# Shaping a minibinder against class II hydrophobin 3

Our target was class II hydrophobin 3 from Metarhizium robertsii.

Target sequence: APTSNTGGGSVCPSGLYSNPQCCSTVIIGVIALDCKSPSEVPRDGTDLRNICAKTGQKAACCVIPVAGQALLCETAPGA

Starting binder: DNDEGLSPEQRKLAREVRRTVRETLKYVKSQGYSAREFARDLLKRAEKLAKEAEGKESEEAIMIKVVARATREAAEEYLANN

Here is the predicted structure of the unmutated complex.
Amino acid sequence: APTSNTGGGSVCPSGLYSNPQCCSTVIIGVIALDCKSPSEVPRDGTDLRNICAKTGQKAACCVIPVAGQALLCETAPGA
Amino acid sequence: DNDEGLSPEQRKLAREVRRTVRETLKYVKSQGYSAREFARDLLKRAEKLAKEAEGKESEEAIMIKVVARATREAAEEYLANN
Repeated sequence: APTSNTGGGSVCPSGLYSNPQCCSTVIIGVIALDCKSPSEVPRDGTDLRNICAKTGQKAACCVIPVAGQALLCETAPGA
Repeated sequence: DNDEGLSPEQRKLAREVRRTVRETLKYVKSQGYSAREFARDLLKRAEKLAKEAEGKESEEAIMIKVVARATREAAEEYLANN
């Protein structure tokens, strides 16, 4: 598998959308639904995606660092 | 409230979206970012999302329209009051 990391050296970019979450539904550019903190500490965006996939979820980078029924999020880089 | 014609689940989603937008704008401001700029960005995102769902009648597209409308309403409210 490719080891690309050009979308940022961390899990989520610094700034507003900096908090990694695993979410059941992602509405691109606005909202992610049923978000929970990742079960493991992700090392990068690819790792976050793999962690979330274990529970059938999508990786997202969210503004607020707490889990919630609806969060303002972006899709994680490389999704 | 302009939730006319929405199912109970859609009305709950709209309320949750408006709530999270309001809370997120407060959080953004508390972190030293421009909440007004963030709100304007949300309006642009909501408009794009609504246009992408336009003309579609799937349950997913309807959900997207509900989310886009609720997001715009909350962001406009913030800008009007701040």

Every structure and outcome here came from computation, and none was measured.

## Helix 1 and its neighbours

The first round was Glu16Leu+Tyr33Phe. The binder's Glu16 grazed target Gln69 and Ala70, while its loop residue Tyr33 lay against target Gly15 and Leu16. On the matter of this pair, predicted binding was essentially unaffected, and the starting design remained the incumbent. The leucine packed against Gln69 and Ala70, but the phenylalanine let go of Gly15, so gains and losses may have cancelled.

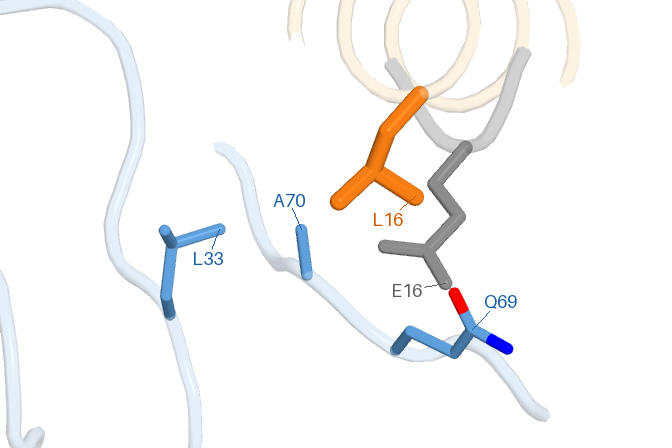
Glu16Leu, with the old side chain in gray, the new one in orange, and target Leu33, Gln69 and Ala70 in blue. In every panel, a dashed line is a polar contact in that particular model; the text follows the consensus of the predictions, so the two can differ.

Next came Thr24Trp, at a threonine resting on target Val63 and Leu72. With this on the binder, predicted binding was down against the incumbent. The complex could not be placed reliably; perhaps an indole ring needed more room than the site offered.

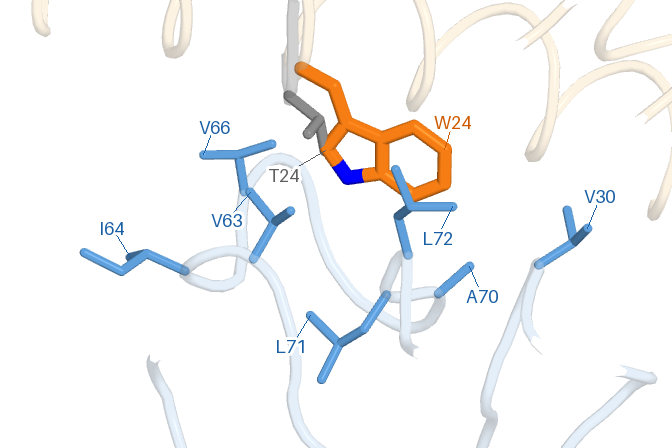
Thr24Trp near target Val63, Ile64 and Leu72.

Thr20Val+Tyr33Leu replaced a threonine hydrogen-bonded to the backbone of target Ala70, along with the tyrosine on target Gly15 and Leu16. Under this variant, the modelled interaction was disfavoured. Valine touched target Ala70, Leu71 and Leu72 but could not form that bond, and the new leucine kept only target Leu16. Either replacement could have been responsible.

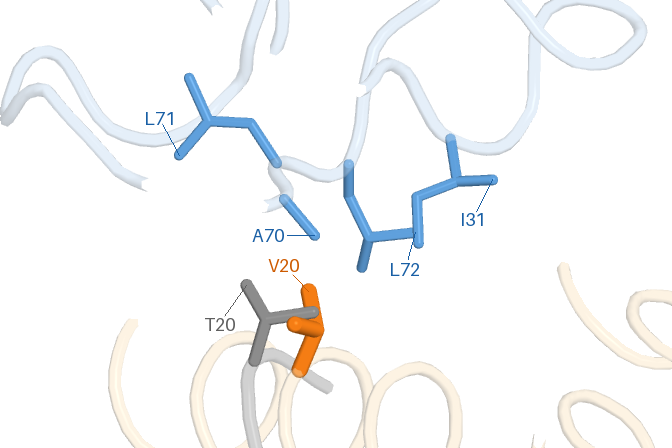
Thr20Val near target Ile31, Ala70, Leu71 and Leu72.

Glu16Leu+Leu49Gly revisited the glutamate near target Gln69 and Ala70, and removed a helix 2 side chain that met target Ile27 and Val30. The outcome for predicted engagement was an improvement, and both replacements were carried forward. Binder Leu16 settled on target Ala70, the glycine only brushed target Ile28, and binder Ile64 now reached Ile28 too. Less bulk may have let helix 3 approach, although neither replacement was tested alone.

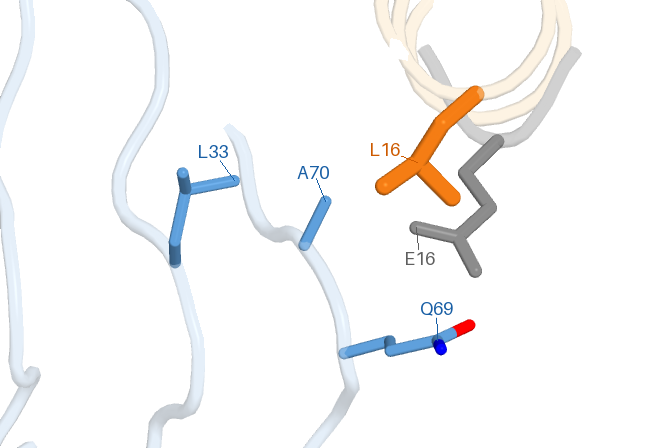
Glu16Leu near target Leu33, Gln69 and Ala70.

In Asp1Ser+Tyr27Trp, the aspartate had no lasting partner, and the tyrosine covered target Val63, Ile64 and Pro65. Introduced into the binder, the pair gave an improved predicted affinity, making a new incumbent. Tryptophan kept that packing and added a hydrogen bond to the Val63 backbone. A broad ring carrying an NH donor plausibly suited this loop, though a contribution from the non-contacting serine could not be excluded.

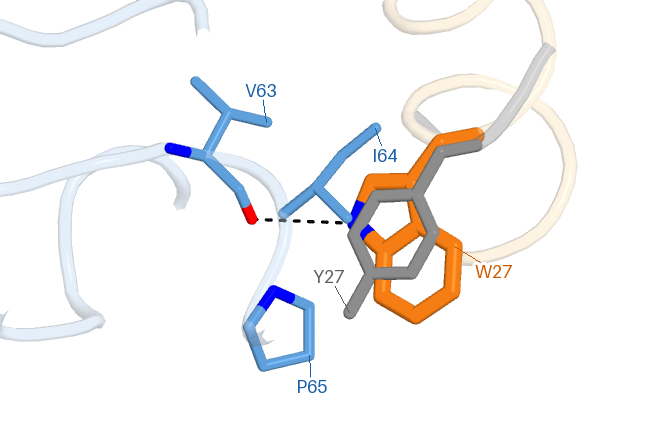
Tyr27Trp near target Val63, Ile64 and Pro65.

## Helices 2 and 3 and the target's Ile27 to Ile31 stretch

Then came Arg45Gly+Met63Ile. The arginine touched target Tyr17 and Val30, hydrogen-bonded to the Gly29 backbone and formed a salt bridge with Glu74; the methionine met target Ile27. Where these replacements were made, computed affinity fell sharply. No dependable binding arrangement emerged. Losing the arginine's polar network was a likely cause, but the other replacement may have shared in it.

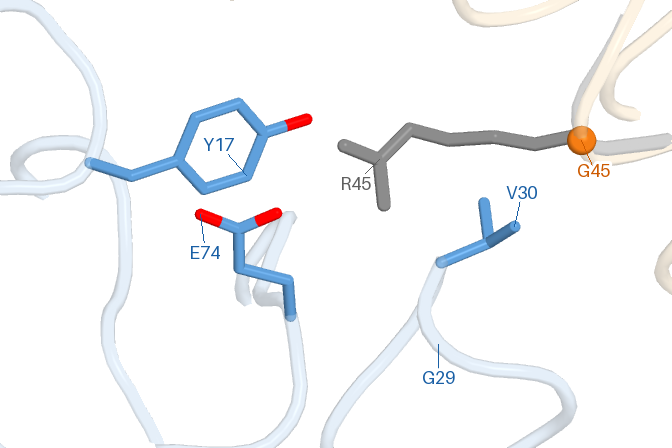
Arg45Gly near target Tyr17, Gly29, Val30 and Glu74.

Thr20Trp+Ile64Leu changed a helix 1 threonine lying among target Ile31, Ala70, Leu71 and Leu72, and a helix 3 isoleucine on target Ile28. As for this pair, predicted binding suffered. The tryptophan traded Ile31 and Leu72 for target Ile64 and Val66, the leucine moved to target Ile27, and binder Leu16 left target Ala70. The large ring may have shifted how the binder sat.

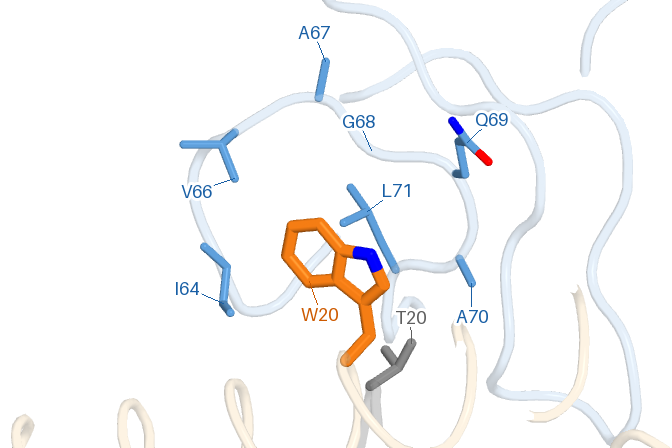
Thr20Trp near target Ile64, Val66, Ala70 and Leu71.

Arg72Ile altered a helix 3 residue with no regular target contact. With it on the binder, predicted binding was about flat against the incumbent, which stayed. The isoleucine found no steady partner either, which probably explained the indifference.

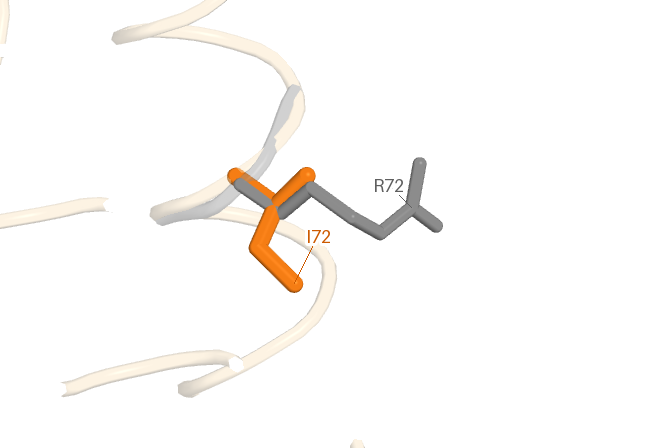
Arg72Ile, with no target residue near enough to draw.

Arg45Lys+Gly49Ala took the arginine spanning target Tyr17, Gly29, Val30 and Glu74, and the glycine beside target Ile28. Under this variant, interaction was predicted to be disfavoured. Lysine kept the salt bridge and hydrogen-bonded to Tyr17, but lost the bond to the Gly29 backbone. Alanine brushed Val30, and binder Ile64 and Val67 both left target Ile28. Positive charge alone may have been insufficient, or the added methyl may have held helix 3 away.

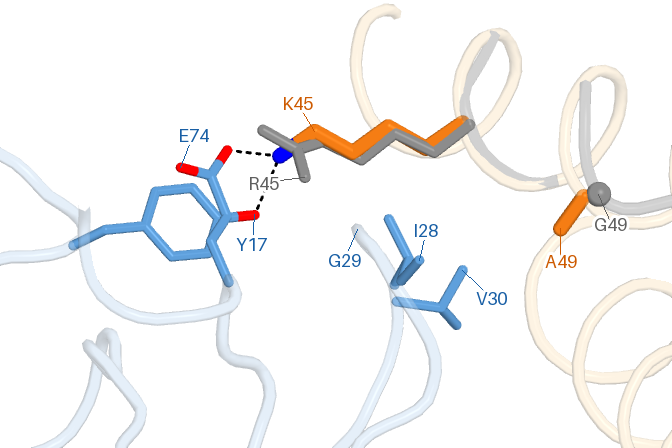
Arg45Lys+Gly49Ala near target Tyr17, Ile28, Gly29, Val30 and Glu74.

Glu9Ser+Ile64Asp paired a glutamate outside the interface with the isoleucine on target Ile28. The outcome for modelled engagement was an improvement, and both joined the incumbent. Aspartate still lay against Ile28, serine stayed clear, and binder Arg45 gained a hydrogen bond to target Tyr17. With some packing lost elsewhere, the contacts did not clearly explain the gain.

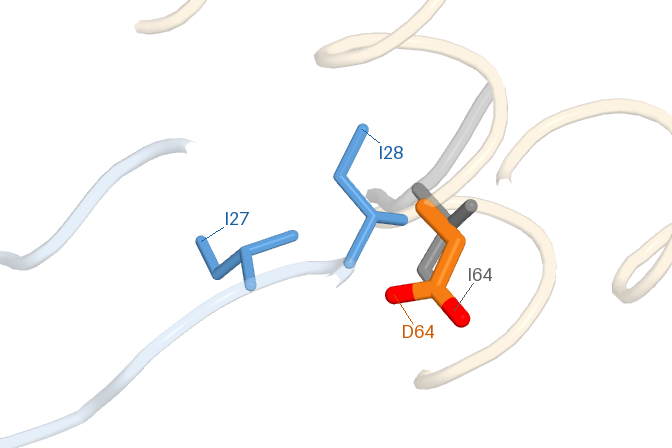
Ile64Asp near target Ile27 and Ile28.

Val67Ile enlarged a helix 3 valine nestled among target Ile27, Ile28 and Ile31. Introduced alone, it compromised predicted affinity. Isoleucine kept the same partners, while binder Arg45 lost its bond to target Tyr17. The site was probably snug already, so that even one extra carbon disturbed the fit.

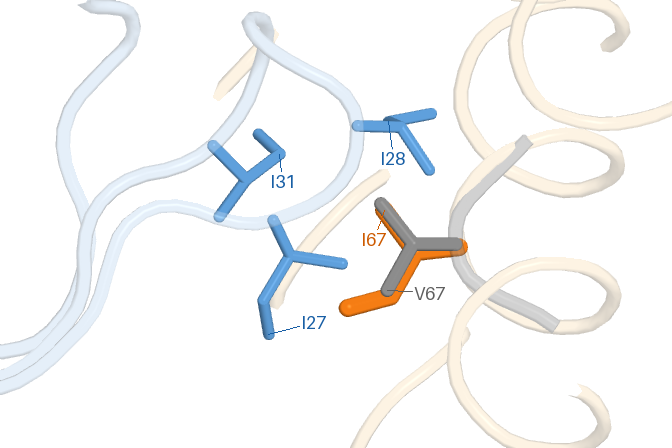
Val67Ile near target Ile27, Ile28 and Ile31.

## The hydrophobic face around target Leu72

Thr24Trp+Val67Ile combined replacements at the threonine on target Val63 and Leu72 and the valine among those target isoleucines. Where both were made, expected affinity dropped steeply. The binder's placement was uncertain, as it had been with Thr24Trp alone, again suggesting crowding by the ring.

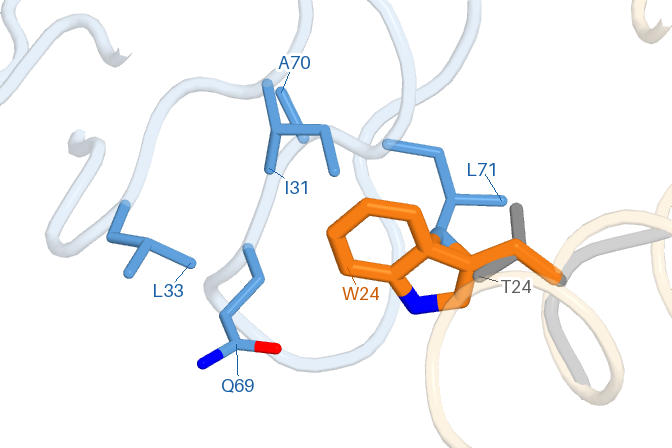
Thr24Trp, with the old binder laid onto the new pose, near target Ile31, Leu33, Gln69, Ala70 and Leu71.

In Val17Tyr+Phe38Met, the valine touched target Ile31, and the helix 2 phenylalanine bridged target Leu16, Tyr17, Val63 and Leu72. On this pairing, predicted binding suffered badly. Methionine held only target Leu16. The tyrosine reached target Ile31, Leu33 and Ala70, while the binder's own Leu16 lost target Gln69 and Ala70. Both a missing aromatic bridge and a crowded helix 1 were plausible causes.

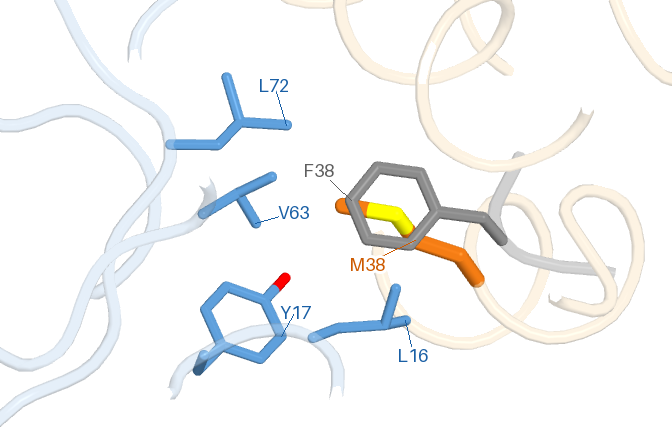
Phe38Met near target Leu16, Tyr17, Val63 and Leu72.

Leu16Glu+Thr24Ser restored glutamate where leucine met target Gln69 and Ala70, and trimmed the threonine on target Val63 and Leu72. With these on the binder, computed binding was down against the incumbent. Glutamate merely skimmed the target loop, and serine kept only Leu72. Each gave up nonpolar surface, which likely mattered on so greasy a patch.

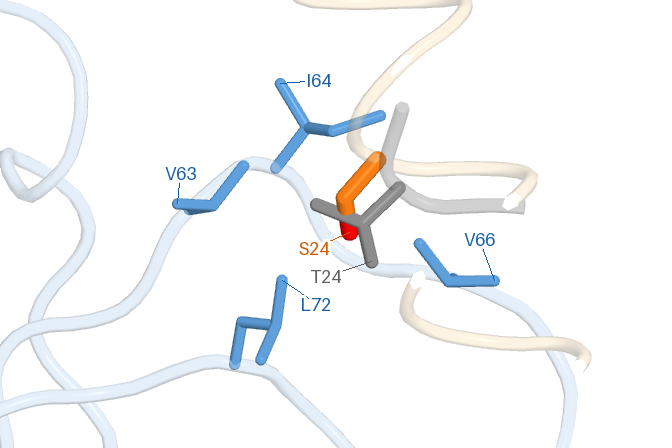
Thr24Ser near target Val63, Ile64, Val66 and Leu72.

Thr20Leu+Asp41Tyr changed the threonine on target Ala70 and Leu71 and a helix 2 aspartate without a steady partner. Under this variant, the modelled interaction was strongly disfavoured. Yet leucine added target Val66, Ala67 and Leu72, while tyrosine touched target Ala1, Pro2 and Tyr17 and hydrogen-bonded to Glu74. Binder Val21 lost target Leu72, hinting that the new contacts came at the expense of the existing fit.

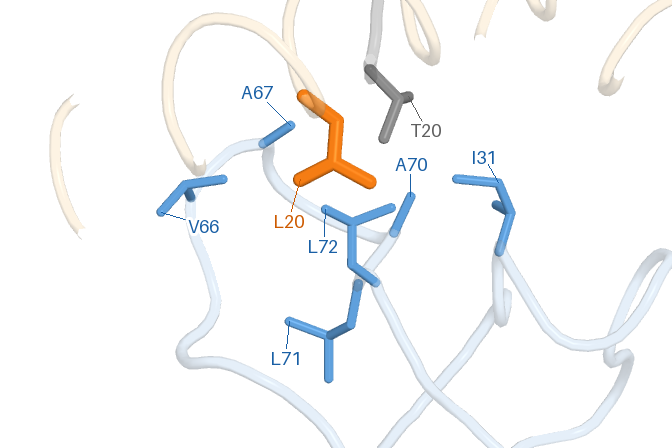
Thr20Leu near target Val66, Ala67, Ala70, Leu71 and Leu72.

## Around target Ile31, and the binder's loops

Val17Trp+Arg19Asn replaced the valine on target Ile31 and an arginine with no stable contact. The outcome for predicted engagement was a large loss. Tryptophan spread across target Val30, Ile31, Ala70, Leu71 and Leu72, and asparagine remained unengaged. Binder Leu16 and Thr20 both came off target Ala70, as though the ring had wedged its neighbours away.

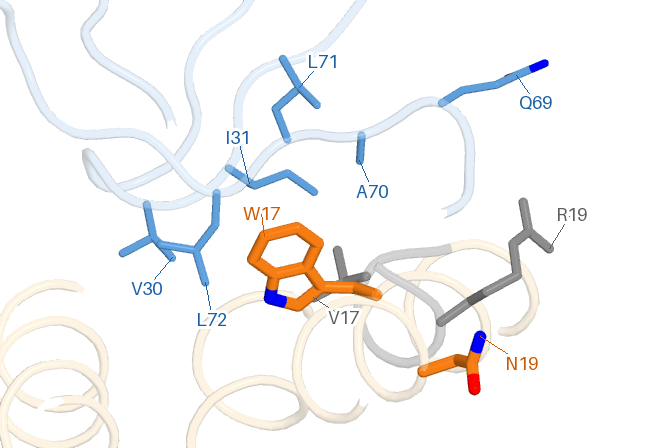
Val17Trp+Arg19Asn near target Val30, Ile31, Ala70, Leu71 and Leu72.

Val17Tyr+Tyr33Glu again changed the valine on target Ile31, now with the loop tyrosine on target Leu16. Introduced together, they severely compromised predicted affinity. The new tyrosine met target Ile31, Leu33 and Ala70, and binder Leu16 again lost its partners, consistent with crowding. Glutamate put a charge against the target's nonpolar Leu16, and binder Glu4 approached the like-charged target Asp34; either may have added to the cost.

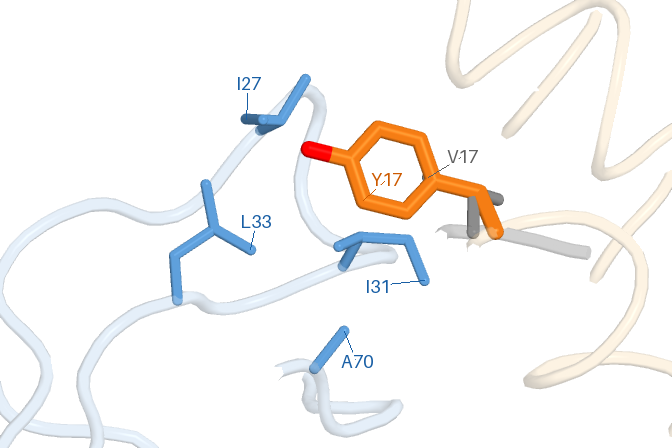
Val17Tyr near target Ile27, Ile31, Leu33 and Ala70.

Thr71Ile replaced a helix 3 threonine that only grazed target Val30 and Ile31. Where this replacement was made, predicted affinity climbed, and the variant became the incumbent. Isoleucine packed against both residues, with no contact changes elsewhere. A longer, wholly nonpolar side chain had probably filled a gap.

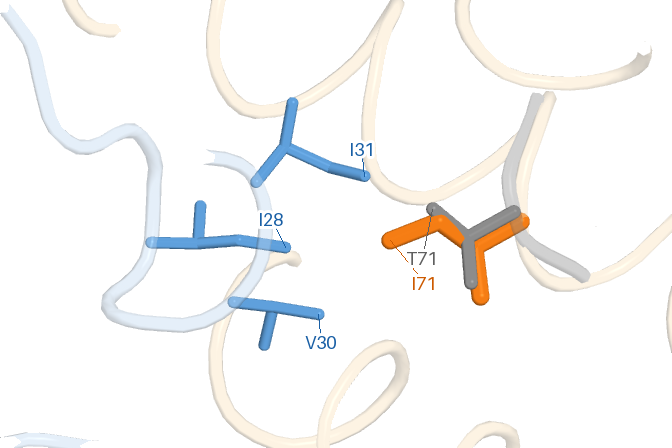
Thr71Ile near target Ile28, Val30 and Ile31.

Glu54Ala changed a binder loop residue with no persistent target contact. On the matter of Glu54Ala, predicted binding was essentially unaffected, and the incumbent stood. Binder Trp27 showed a hydrogen bond to the backbone of target Val63, but the alanine itself was presumably too distant to matter.

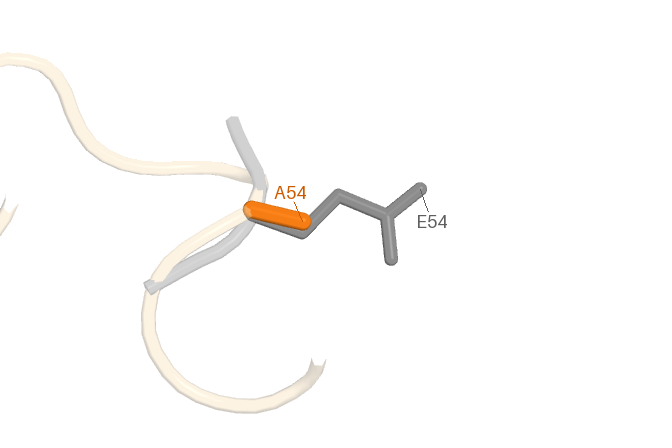
Glu54Ala, with no target residue near enough to draw.

## The interface as a whole

The best design carried Asp1Ser+Glu9Ser+Glu16Leu+Tyr27Trp+Leu49Gly+Ile64Asp+Thr71Ile. It was predicted to engage the target far better than the starting binder, through a confidently modelled interface.

Final binder: SNDEGLSPSQRKLARLVRRTVRETLKWVKSQGYSAREFARDLLKRAEKGAKEAEGKESEEAIMDKVVARAIREAAEEYLANN

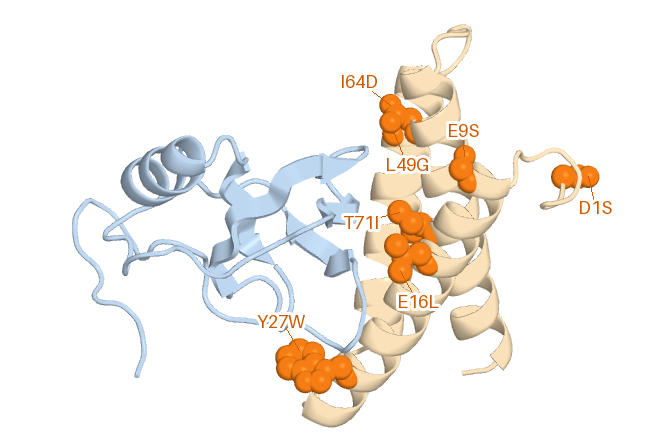
The final complex, with the target in pale blue, the binder in pale orange, and side chains that differ from the start as orange spheres.

So what did this target want? The predictions favoured a largely nonpolar face with closely matched side-chain sizes. On helix 1, that meant leucine at 16 against target Gln69 and Ala70, compact Val17, Thr20, Val21 and Thr24 along the middle, and tryptophan at 27 over target Val63 and Ile64. Binder Val28, Tyr33 and Phe38 gathered around target Leu16, with the phenylalanine bridging to target Val63 and Leu72.

On helices 2 and 3, they favoured arginine at 45 as the polar anchor, which in the final model hydrogen-bonded to target Tyr17 and the backbones of target Gly29 and Cys73. Binder Met63, Val67 and Ile71 covered the nonpolar stretch from target Ile27 to Ile31. Glycine at 49 and aspartate at 64 also belonged to the favoured binder, but among the retained replacements only Thr71Ile had its benefit shown alone.

The predictions went against extra bulk at binder positions 24 and 67. In paired replacements, where blame was less certain, they also disfavoured aromatics at 17, nonpolar substitutes for Thr20, serine at 24, non-aromatic residues at 33, and giving up Phe38 or Arg45. Added hydrophobic surface appeared to help only where there was room for it without displacing the contacts already made.